Antibody Fv design against a Streptomyces PRC-barrel domain containing protein

Target sequence: MSDSSRGQAPHGTAPPDAAEAKVDDLGVGALVVDESRQRLGRIMGCYLSRVHLRPPQGGTEWQVSPEYVRPARPEEIVSVPSQTRGRTS

Starting Fv (heavy chain H: and light chain L:, each numbered sequentially): VH: EVKLEESGGGLVQPGGSMKLSCATSGFTLSDYIMDWVRQSPEKGLEWVAEIDSKDNRGATYYAESVKGRFTISRDDSKRRVYLQMNTLRAEDTGIYYCTGNPNIDYYFAYWGQGTLVTVSA VL: DVVMTQTPLSLPVSLGNQASISCRSSQSLSKFSNLAQRHWYLQKPGQSPKLLIYKVSNRFSGVPDRFSGSGSGTDFTLKISRVEAEDLGVYFCSQVTSNSLTFGSGTKLEIK

Backbone model:
């Protein structure tokens, strides 16, 4: 792997930002678990290499490092009420 | 009134260590996201480190230039935020500001007056 | 990394006149981020920076309504409708993208 990922490049661009890659892979609106807090959330986007999550029913967002984000398991999803995409704020 | 007051800066040789403190008042520290931002003539303003609120388990984040060398921490009962700086380099020279924000929108709502850190042989 | 180009670097202005300061990001925001993470600060001589405008156009508490912010695409602008002596100092923009937090280099506002 190239050393440019450590911010050594003159322009400061890191090839694949882990948070951006995670959000691209799972999708905005996906149900995930924040393993650092054991908390279910819905992906809202990413900023400063951090994934932003919101409670599944809506509410106050929080941030988390991408390494702690994984897709929710089916049994974890079943406990979430039927959900409207992108409508909660 | 929100107040932030940094202390602990001074002259230190390269490779040395220093711990900055930020005394806070006028708000509930545990509800706030707290950051350190530094300012130098060469690089201007530069974000350094962040510690999240207690509700978000005080998660910490660092600029790549300081990762592994600096540690941000908080003691909500003492109303203080700290920045432990190890393996200091000349490029770490600057005025260090403590900043606070109750929101995760990455602006720095409140600033202290700063403490000068000079890393020089 | 994202380069923030702030213009002008020096802005001499007569009291009572309008001032306009611009920042341009070298990078379009990703589809996973939005334009709202753009902010403005003023550092008066001998003081720390203070927040003026957050999230493009919101005035922070205590900021006079002669300050306004706007932006679209890679550009955002701070305007001061009638410059007063207390407005003198260095203005900084900032932006957060999916992977960076960057400040502009500053614009020194001074009396002509």
């Amino acid at each position: 792997m190239s050393d440019s990922s450590r911010g050594q490049a003159p322009h400061g661009t890191a090839p694949p930002d882990a948070a951006e890659a995670k959000v691209d892979d799972l999708g905005v609106g996906a149900l995930v678990v924040d393993e650092s807090r054991q908390r279910l959330g819905r992906i809202m986007g990413c900023y400063l290499s951090r994934v932003h999550l919101r409670p599944p029913q809506g509410g106050t967002e929080w941030q988390v490092s991408p390494e702690y984000v994984r897709p929710a398991r089916p049994e974890e999803i079943v406990s979430v009420p039927s959900q409207t995409r992108g409508r909660t704020s | 009134e929100v107040k932030l007051e940094e202390s602990g800066g001074g002259l230190v040789q390269p490779g040395g260590s220093m711990k900055l403190s930020c005394a806070t008042s006028g708000f509930t520290l545990s509800d706030y996201i707290m950051d350190w931002v530094r300012q130098s003539p060469e690089k201007g303003l530069e974000w350094v480190a962040e510690i999240d609120s207690k509700d978000n388990r005080g998660a910490t984040y660092y600029a790549e230039s300081v990762k592994g060398r600096f540690t941000i921490s908080r003691d909500d009962s003492k109303r203080r935020v700290y920045l432990q700086m190890n393996t200091l380099r000349a490029e770490d020279t600057g005025i260090y500001y403590c900043t606070g924000n109750p929101n995760i929108d990455y602006y720095f709502a409140y600033w202290g007056q700063g403490t000068l850190v000079t890393v020089s042989a | 990394d994202v380069v923030m180009t702030q213009t002008p670097l020096s802005l001499p202005v007569s009291l009572g006149n309008q001032a306009s300061i611009s920042c341009r990001s070298s990078q379009s925001l990703s589809k996973f981020s939005n334009l709202a993470q753009r902010h403005w600060y003023l550092q008066k001589p001998g003081q720390s920076p203070k927040l003026l405008i957050y999230k493009v156009s919101n005035r922070f508490s205590g900021v006079p309504d002669r300050f306004s912010g706007s932006g679209s695409g890679t550009d955002f602008t701070l305007k001061i409708s009638r410059v007063e002596a207390e407005d003198l100092g260095v203005y900084f923009c900032s932006q957060v993208t999916s992977n960076s937090l960057t400040f502009g280099s500053g614009t020194k506002l001074e009396i002509k």

All structures and binding effects here, however plausible, were computed rather than measured.

1. With H:Asn56Gly in place, the binder was predicted to bind better than the starting design. In CDR-H2, the asparagine had rested against target Arg37 and made a backbone hydrogen bond to it. Glycine only grazed that arginine, but neighbouring H:Asp55 gained a backbone hydrogen bond to it, perhaps because glycine allowed a turn that other residues strain to make. This variant became the template for further swaps.

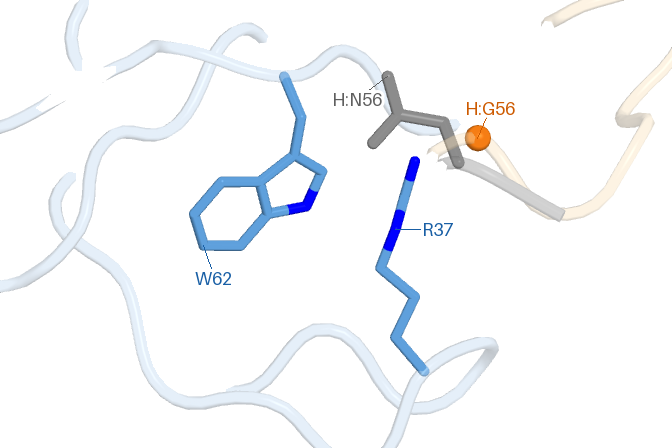
H:Asn56Gly beside target Arg37 and Trp62, with the old side chain gray, the new one orange and target residues blue. These views use one predicted model apiece and draw its polar contacts as dashes; the text follows the consensus of the predictions, so the two can differ.

2. Following H:Gly56Thr, modelled binding was less tight than the template's. Threonine found no lasting target contact, and the pose shifted. H:Arg57 gained a hydrogen bond to the backbone of target Ser36, but H:Asp55 lost its backbone bond to target Arg37. Glycine stayed.

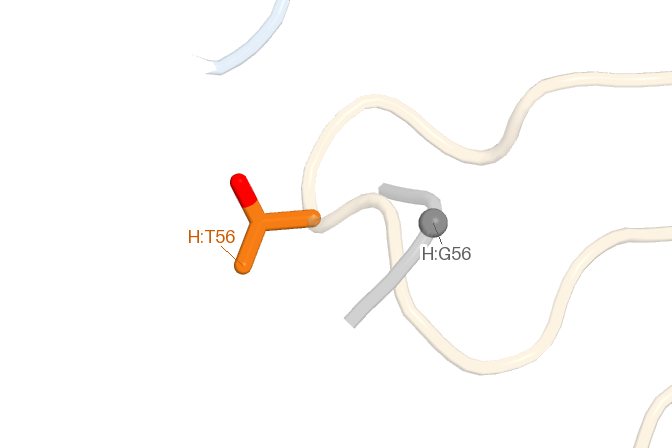
H:Gly56Thr, with the old binder overlaid on the new pose and no target residue near enough to draw.

3. As a variant of the template, H:Gly56Val was a weaker predicted binder and was dropped. Valine also made no steady contact and cost H:Asp55 its backbone bond to target Arg37. Polar and nonpolar branched side chains had fared alike, suggesting that loop shape mattered more than polarity.

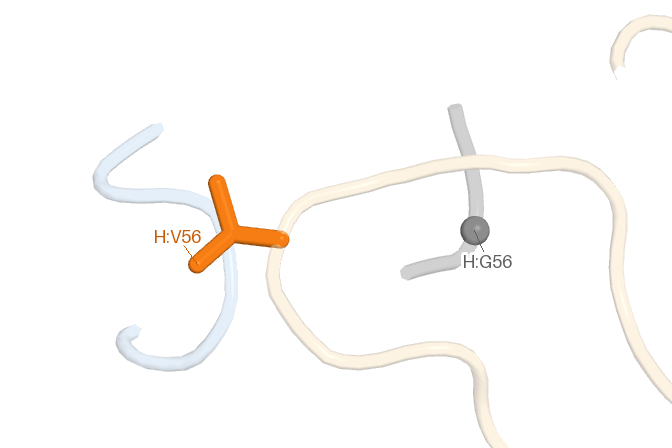
H:Gly56Val, with the old binder overlaid on the new pose and no target residue in range.

4. When H:Ile104Tyr/L:Asn34Pro was introduced, computed binding improved. In CDR-H3, isoleucine had lain against target His52, Glu61, Trp62 and Gln63. Tyrosine kept the last two contacts and added a hydrogen bond to target Arg37. In CDR-L1, proline gave up asparagine's hydrogen bond and most of its packing with target Tyr47. The tyrosine looked the likelier contributor, but neither swap was tested alone. Both entered the template.

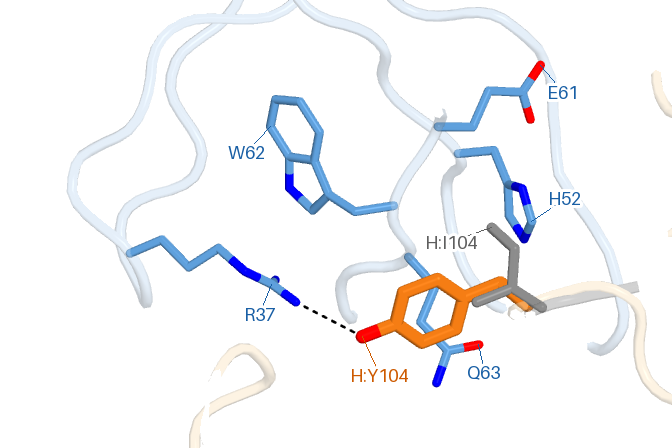
H:Ile104Tyr among target Arg37, His52, Glu61, Trp62 and Gln63.

5. The binder bearing H:Asp52Gln/H:Gly56Glu was predicted to stick far worse than the template. Glutamine lost the aspartate's hydrogen bond to target Gln63, and H:Glu50 lost its own. The new glutamate formed a salt bridge with target Arg37, while H:Asp55 lost both its salt bridge and its backbone bond there. New contacts elsewhere apparently could not offset the disrupted CDR-H2 network, and neither swap was kept.

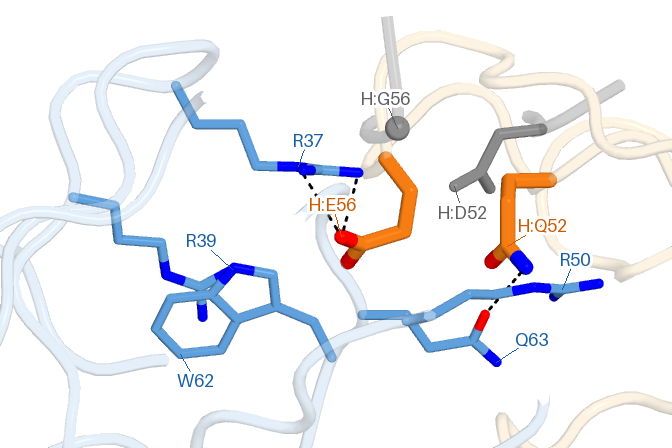
H:Asp52Gln/H:Gly56Glu with target Arg37, Arg39, Arg50, Trp62 and Gln63.

6. H:Tyr106Arg left the Fv a weaker binder in the model. Arginine preserved this CDR-H3 position's packing against target Tyr47 and Leu48, but lost its contacts with target His52 and its hydrogen bond to target Gln63. A rigid ring tipped with a hydroxyl seemed better suited to this partly nonpolar, partly polar patch, and tyrosine stayed.

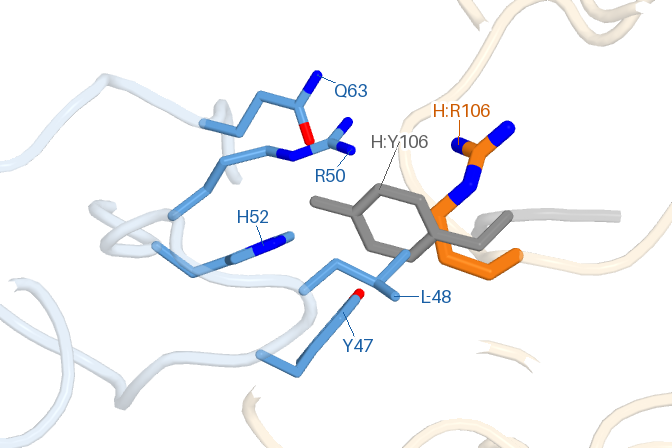
H:Tyr106Arg with target Tyr47, Leu48, Arg50, His52 and Gln63.

7. With H:Tyr104Asn in place, predicted binding was far worse. The short amide lost the hydrogen bond to target Arg37 and only brushed target Trp62 and Gln63, probably lacking tyrosine's reach and broad face. The template was unchanged.

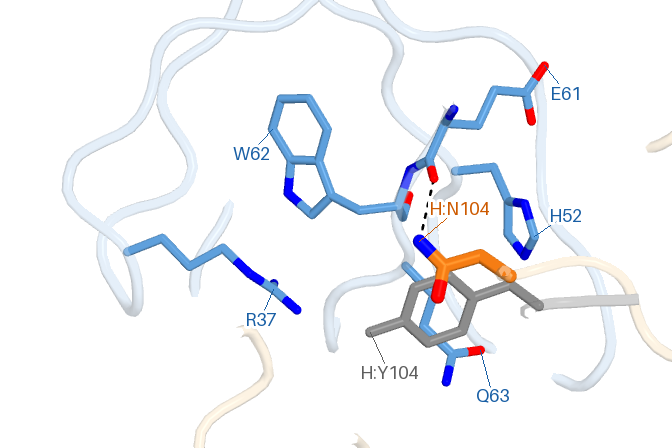
H:Tyr104Asn with target Arg37, His52, Glu61, Trp62 and Gln63.

8. Following H:Gly56Asn, the binder was expected to bind much less tightly. The restored asparagine hydrogen-bonded to target Ser36 and leaned on target Arg37. That arginine, however, lost its backbone bond and salt bridge with H:Asp55 and its packing with H:Arg57. As in earlier rounds, a side chain here appeared to cost its neighbours more than it added. Glycine was retained.

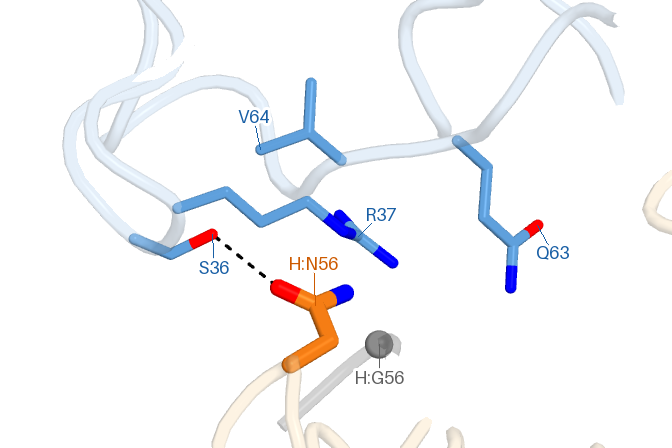
H:Gly56Asn with target Ser36, Arg37, Gln63 and Val64.

9. As a variant of the template, H:Tyr104His/L:Ser100Ile was a far weaker computed binder and was discarded. Histidine still lay against target Trp62 and Gln63 but made no hydrogen bond to target Arg37. In CDR-L3, isoleucine hardly reached target Leu48, just like serine. The missing bond was a plausible cause, though the two swaps were not separated.

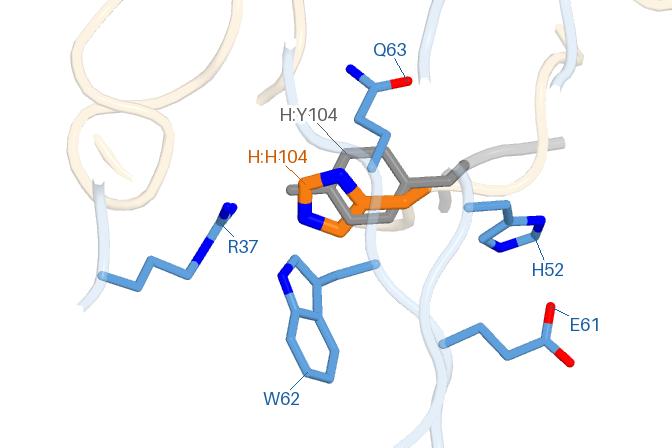
H:Tyr104His with target Arg37, His52, Glu61, Trp62 and Gln63.

10. When L:Leu35Ile was introduced, predicted binding stayed about the same. This CDR-L1 residue hydrogen-bonded to target Tyr47 through its backbone, which either side chain permitted. The template kept leucine.

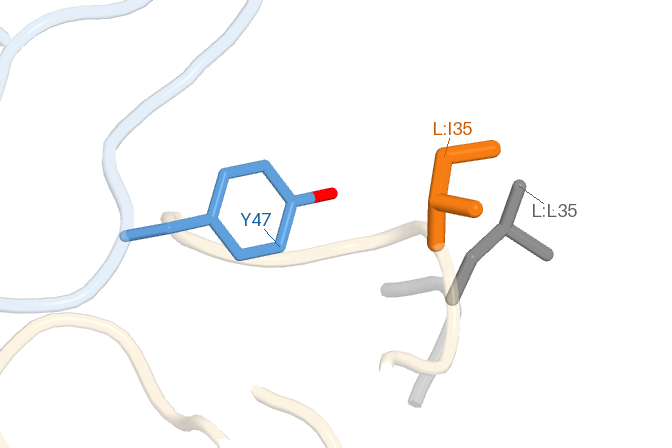
L:Leu35Ile beside target Tyr47.

11. The binder bearing L:Thr97Phe/L:Ser98Met was modelled to stick far worse than the template. Both original CDR-L3 residues had made backbone-to-backbone hydrogen bonds with target Leu48, and the serine also bonded to target Ser49 and Glu20. The variant could not be placed reliably, so its contacts were unknown. Bulkier side chains may have obstructed the close backbone pairing. Neither was kept.

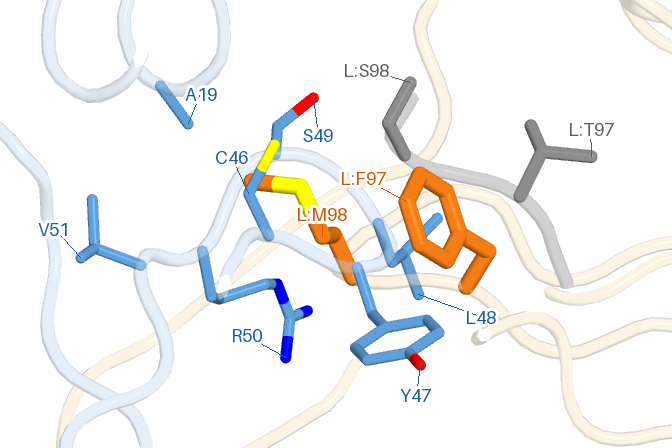
L:Thr97Phe/L:Ser98Met overlaid on the earlier design's pose, with target Ala19 and Cys46 through Val51.

12. H:Tyr106Arg/L:Thr97Val left the Fv a much weaker predicted binder and was set aside. This time arginine contacted target His52 and Gln63 but lost target Tyr47 and Leu48. Valine lost threonine's backbone bond to target Leu48, and framework H:Trp47 also came off that leucine. The drop exceeded that for arginine alone, suggesting that valine added harm despite resembling threonine in shape.

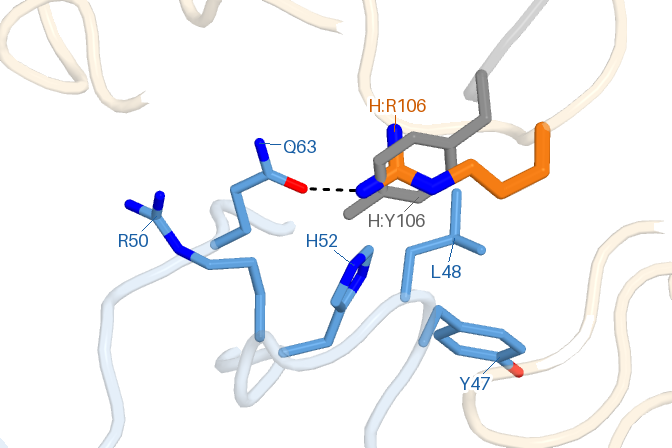
H:Tyr106Arg in the double swap, with target Tyr47, Leu48, Arg50, His52 and Gln63.

13. With L:Pro34Arg in place, computed binding was about the same. Where proline had scarcely met target Tyr47, arginine packed against it, made a backbone hydrogen bond to it and formed a salt bridge with target Glu61. L:Val96, meanwhile, lost its packing with target Leu48. The added contacts brought no clear net gain, and proline stayed.

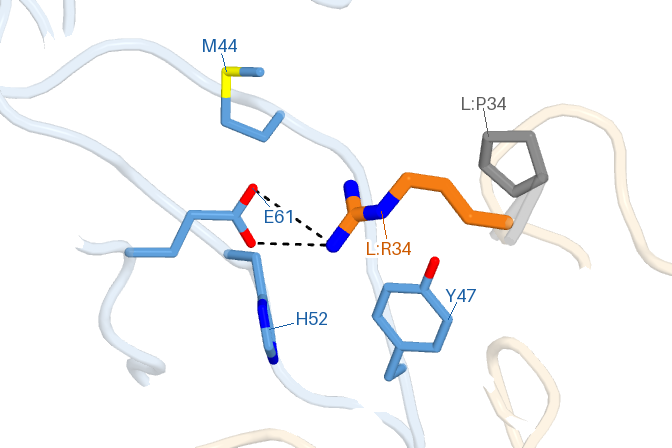
L:Pro34Arg with target Met44, Tyr47, His52 and Glu61.

14. Following H:Asp52Gly, modelled binding was far less tight. Removing the carboxylate removed its hydrogen bond to target Gln63. H:Tyr104 also lost its bond to target Arg37, and the light chain lost packing contacts with target Asp17 and Leu48. The aspartate, which was retained, may have helped seat the wider interface.

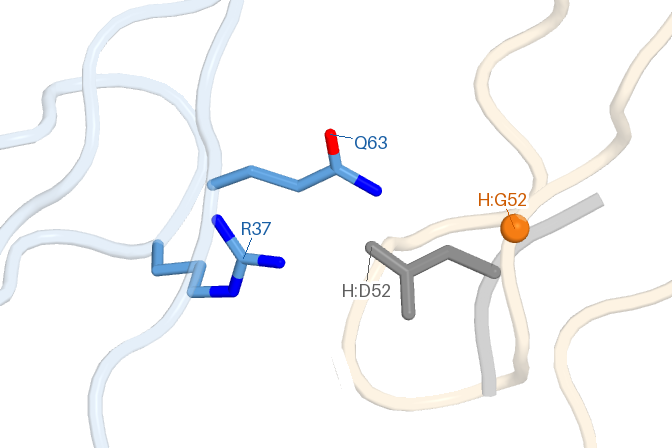
H:Asp52Gly with target Arg37 and Gln63.

15. As a variant of the template, H:Pro102Thr was a stronger predicted binder. Neither residue at this CDR-H3 position touched the target steadily, so contacts did not explain the gain. Releasing proline's backbone constraint might have eased the loop carrying H:Tyr104 and H:Tyr106. The swap joined the template.

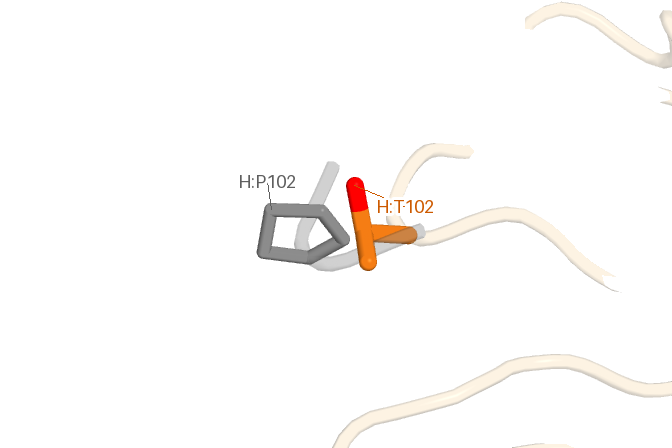
H:Pro102Thr, with no target residue near enough to draw.

16. When H:Tyr104Arg/L:Ser98Phe was introduced, predicted binding weakened greatly. Arginine lay against target His52 and Gln63 but lost the contacts with target Trp62 and Arg37, whose like charge may have repelled it. Phenylalanine kept serine's backbone bonds and reached target Asp17, but lost the hydrogen bond to target Glu20 and the packing with target Cys46. The salt bridge from L:Lys31 to target Asp24 also broke. Either swap could have contributed, and neither was kept.

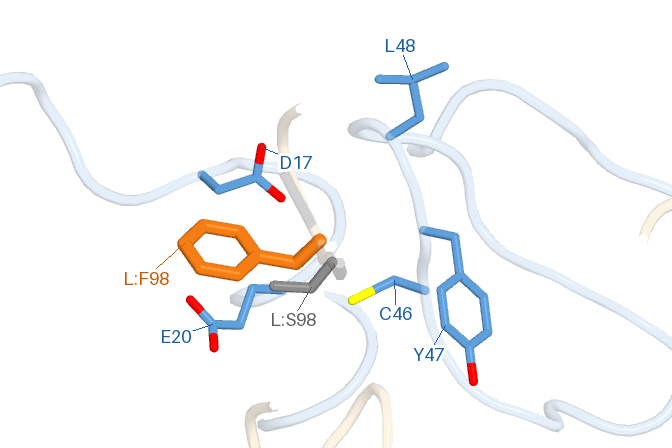
L:Ser98Phe with target Asp17, Glu20, Cys46, Tyr47 and Leu48.

The best design was the template from round 15, carrying H:Asn56Gly/H:Pro102Thr/H:Ile104Tyr/L:Asn34Pro. It was predicted to bind far better than the starting Fv, with a confidently modelled interface.

Final sequence: VH: EVKLEESGGGLVQPGGSMKLSCATSGFTLSDYIMDWVRQSPEKGLEWVAEIDSKDGRGATYYAESVKGRFTISRDDSKRRVYLQMNTLRAEDTGIYYCTGNTNYDYYFAYWGQGTLVTVSA VL: DVVMTQTPLSLPVSLGNQASISCRSSQSLSKFSPLAQRHWYLQKPGQSPKLLIYKVSNRFSGVPDRFSGSGSGTDFTLKISRVEAEDLGVYFCSQVTSNSLTFGSGTKLEIK

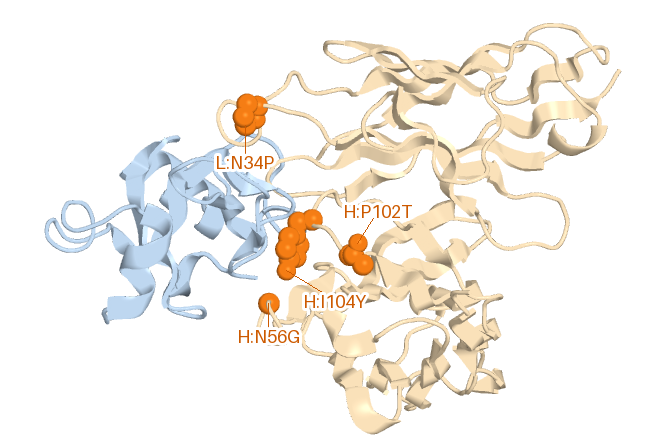
The whole final complex, with the target pale blue, the binder pale orange and side chains that differ from the start as orange spheres.

For this target, the predictions favored tyrosines at H:104 and H:106, combining ring packing with hydrogen bonds to target Arg37, His52 and Gln63. They favored an acidic CDR-H2, with H:Glu50, H:Asp52 and H:Asp55 engaging target Arg50, Gln63 and Arg37, and with glycine at H:56. Threonine was preferred to proline at H:102.

In the light chain, they favored small, polar L:Thr97 and L:Ser98, paired with the backbone of target Leu48 and Ser49. L:Lys31 and L:Phe32 met the target helix around Asp24 but were never varied, while L:34 and L:35 tolerated the single swaps tried. The changes to avoid, by these predictions, were adding a side chain at H:56, replacing H:Asp52 or either of those tyrosines and, on the evidence of paired swaps only, placing hydrophobic residues at L:97 or L:98.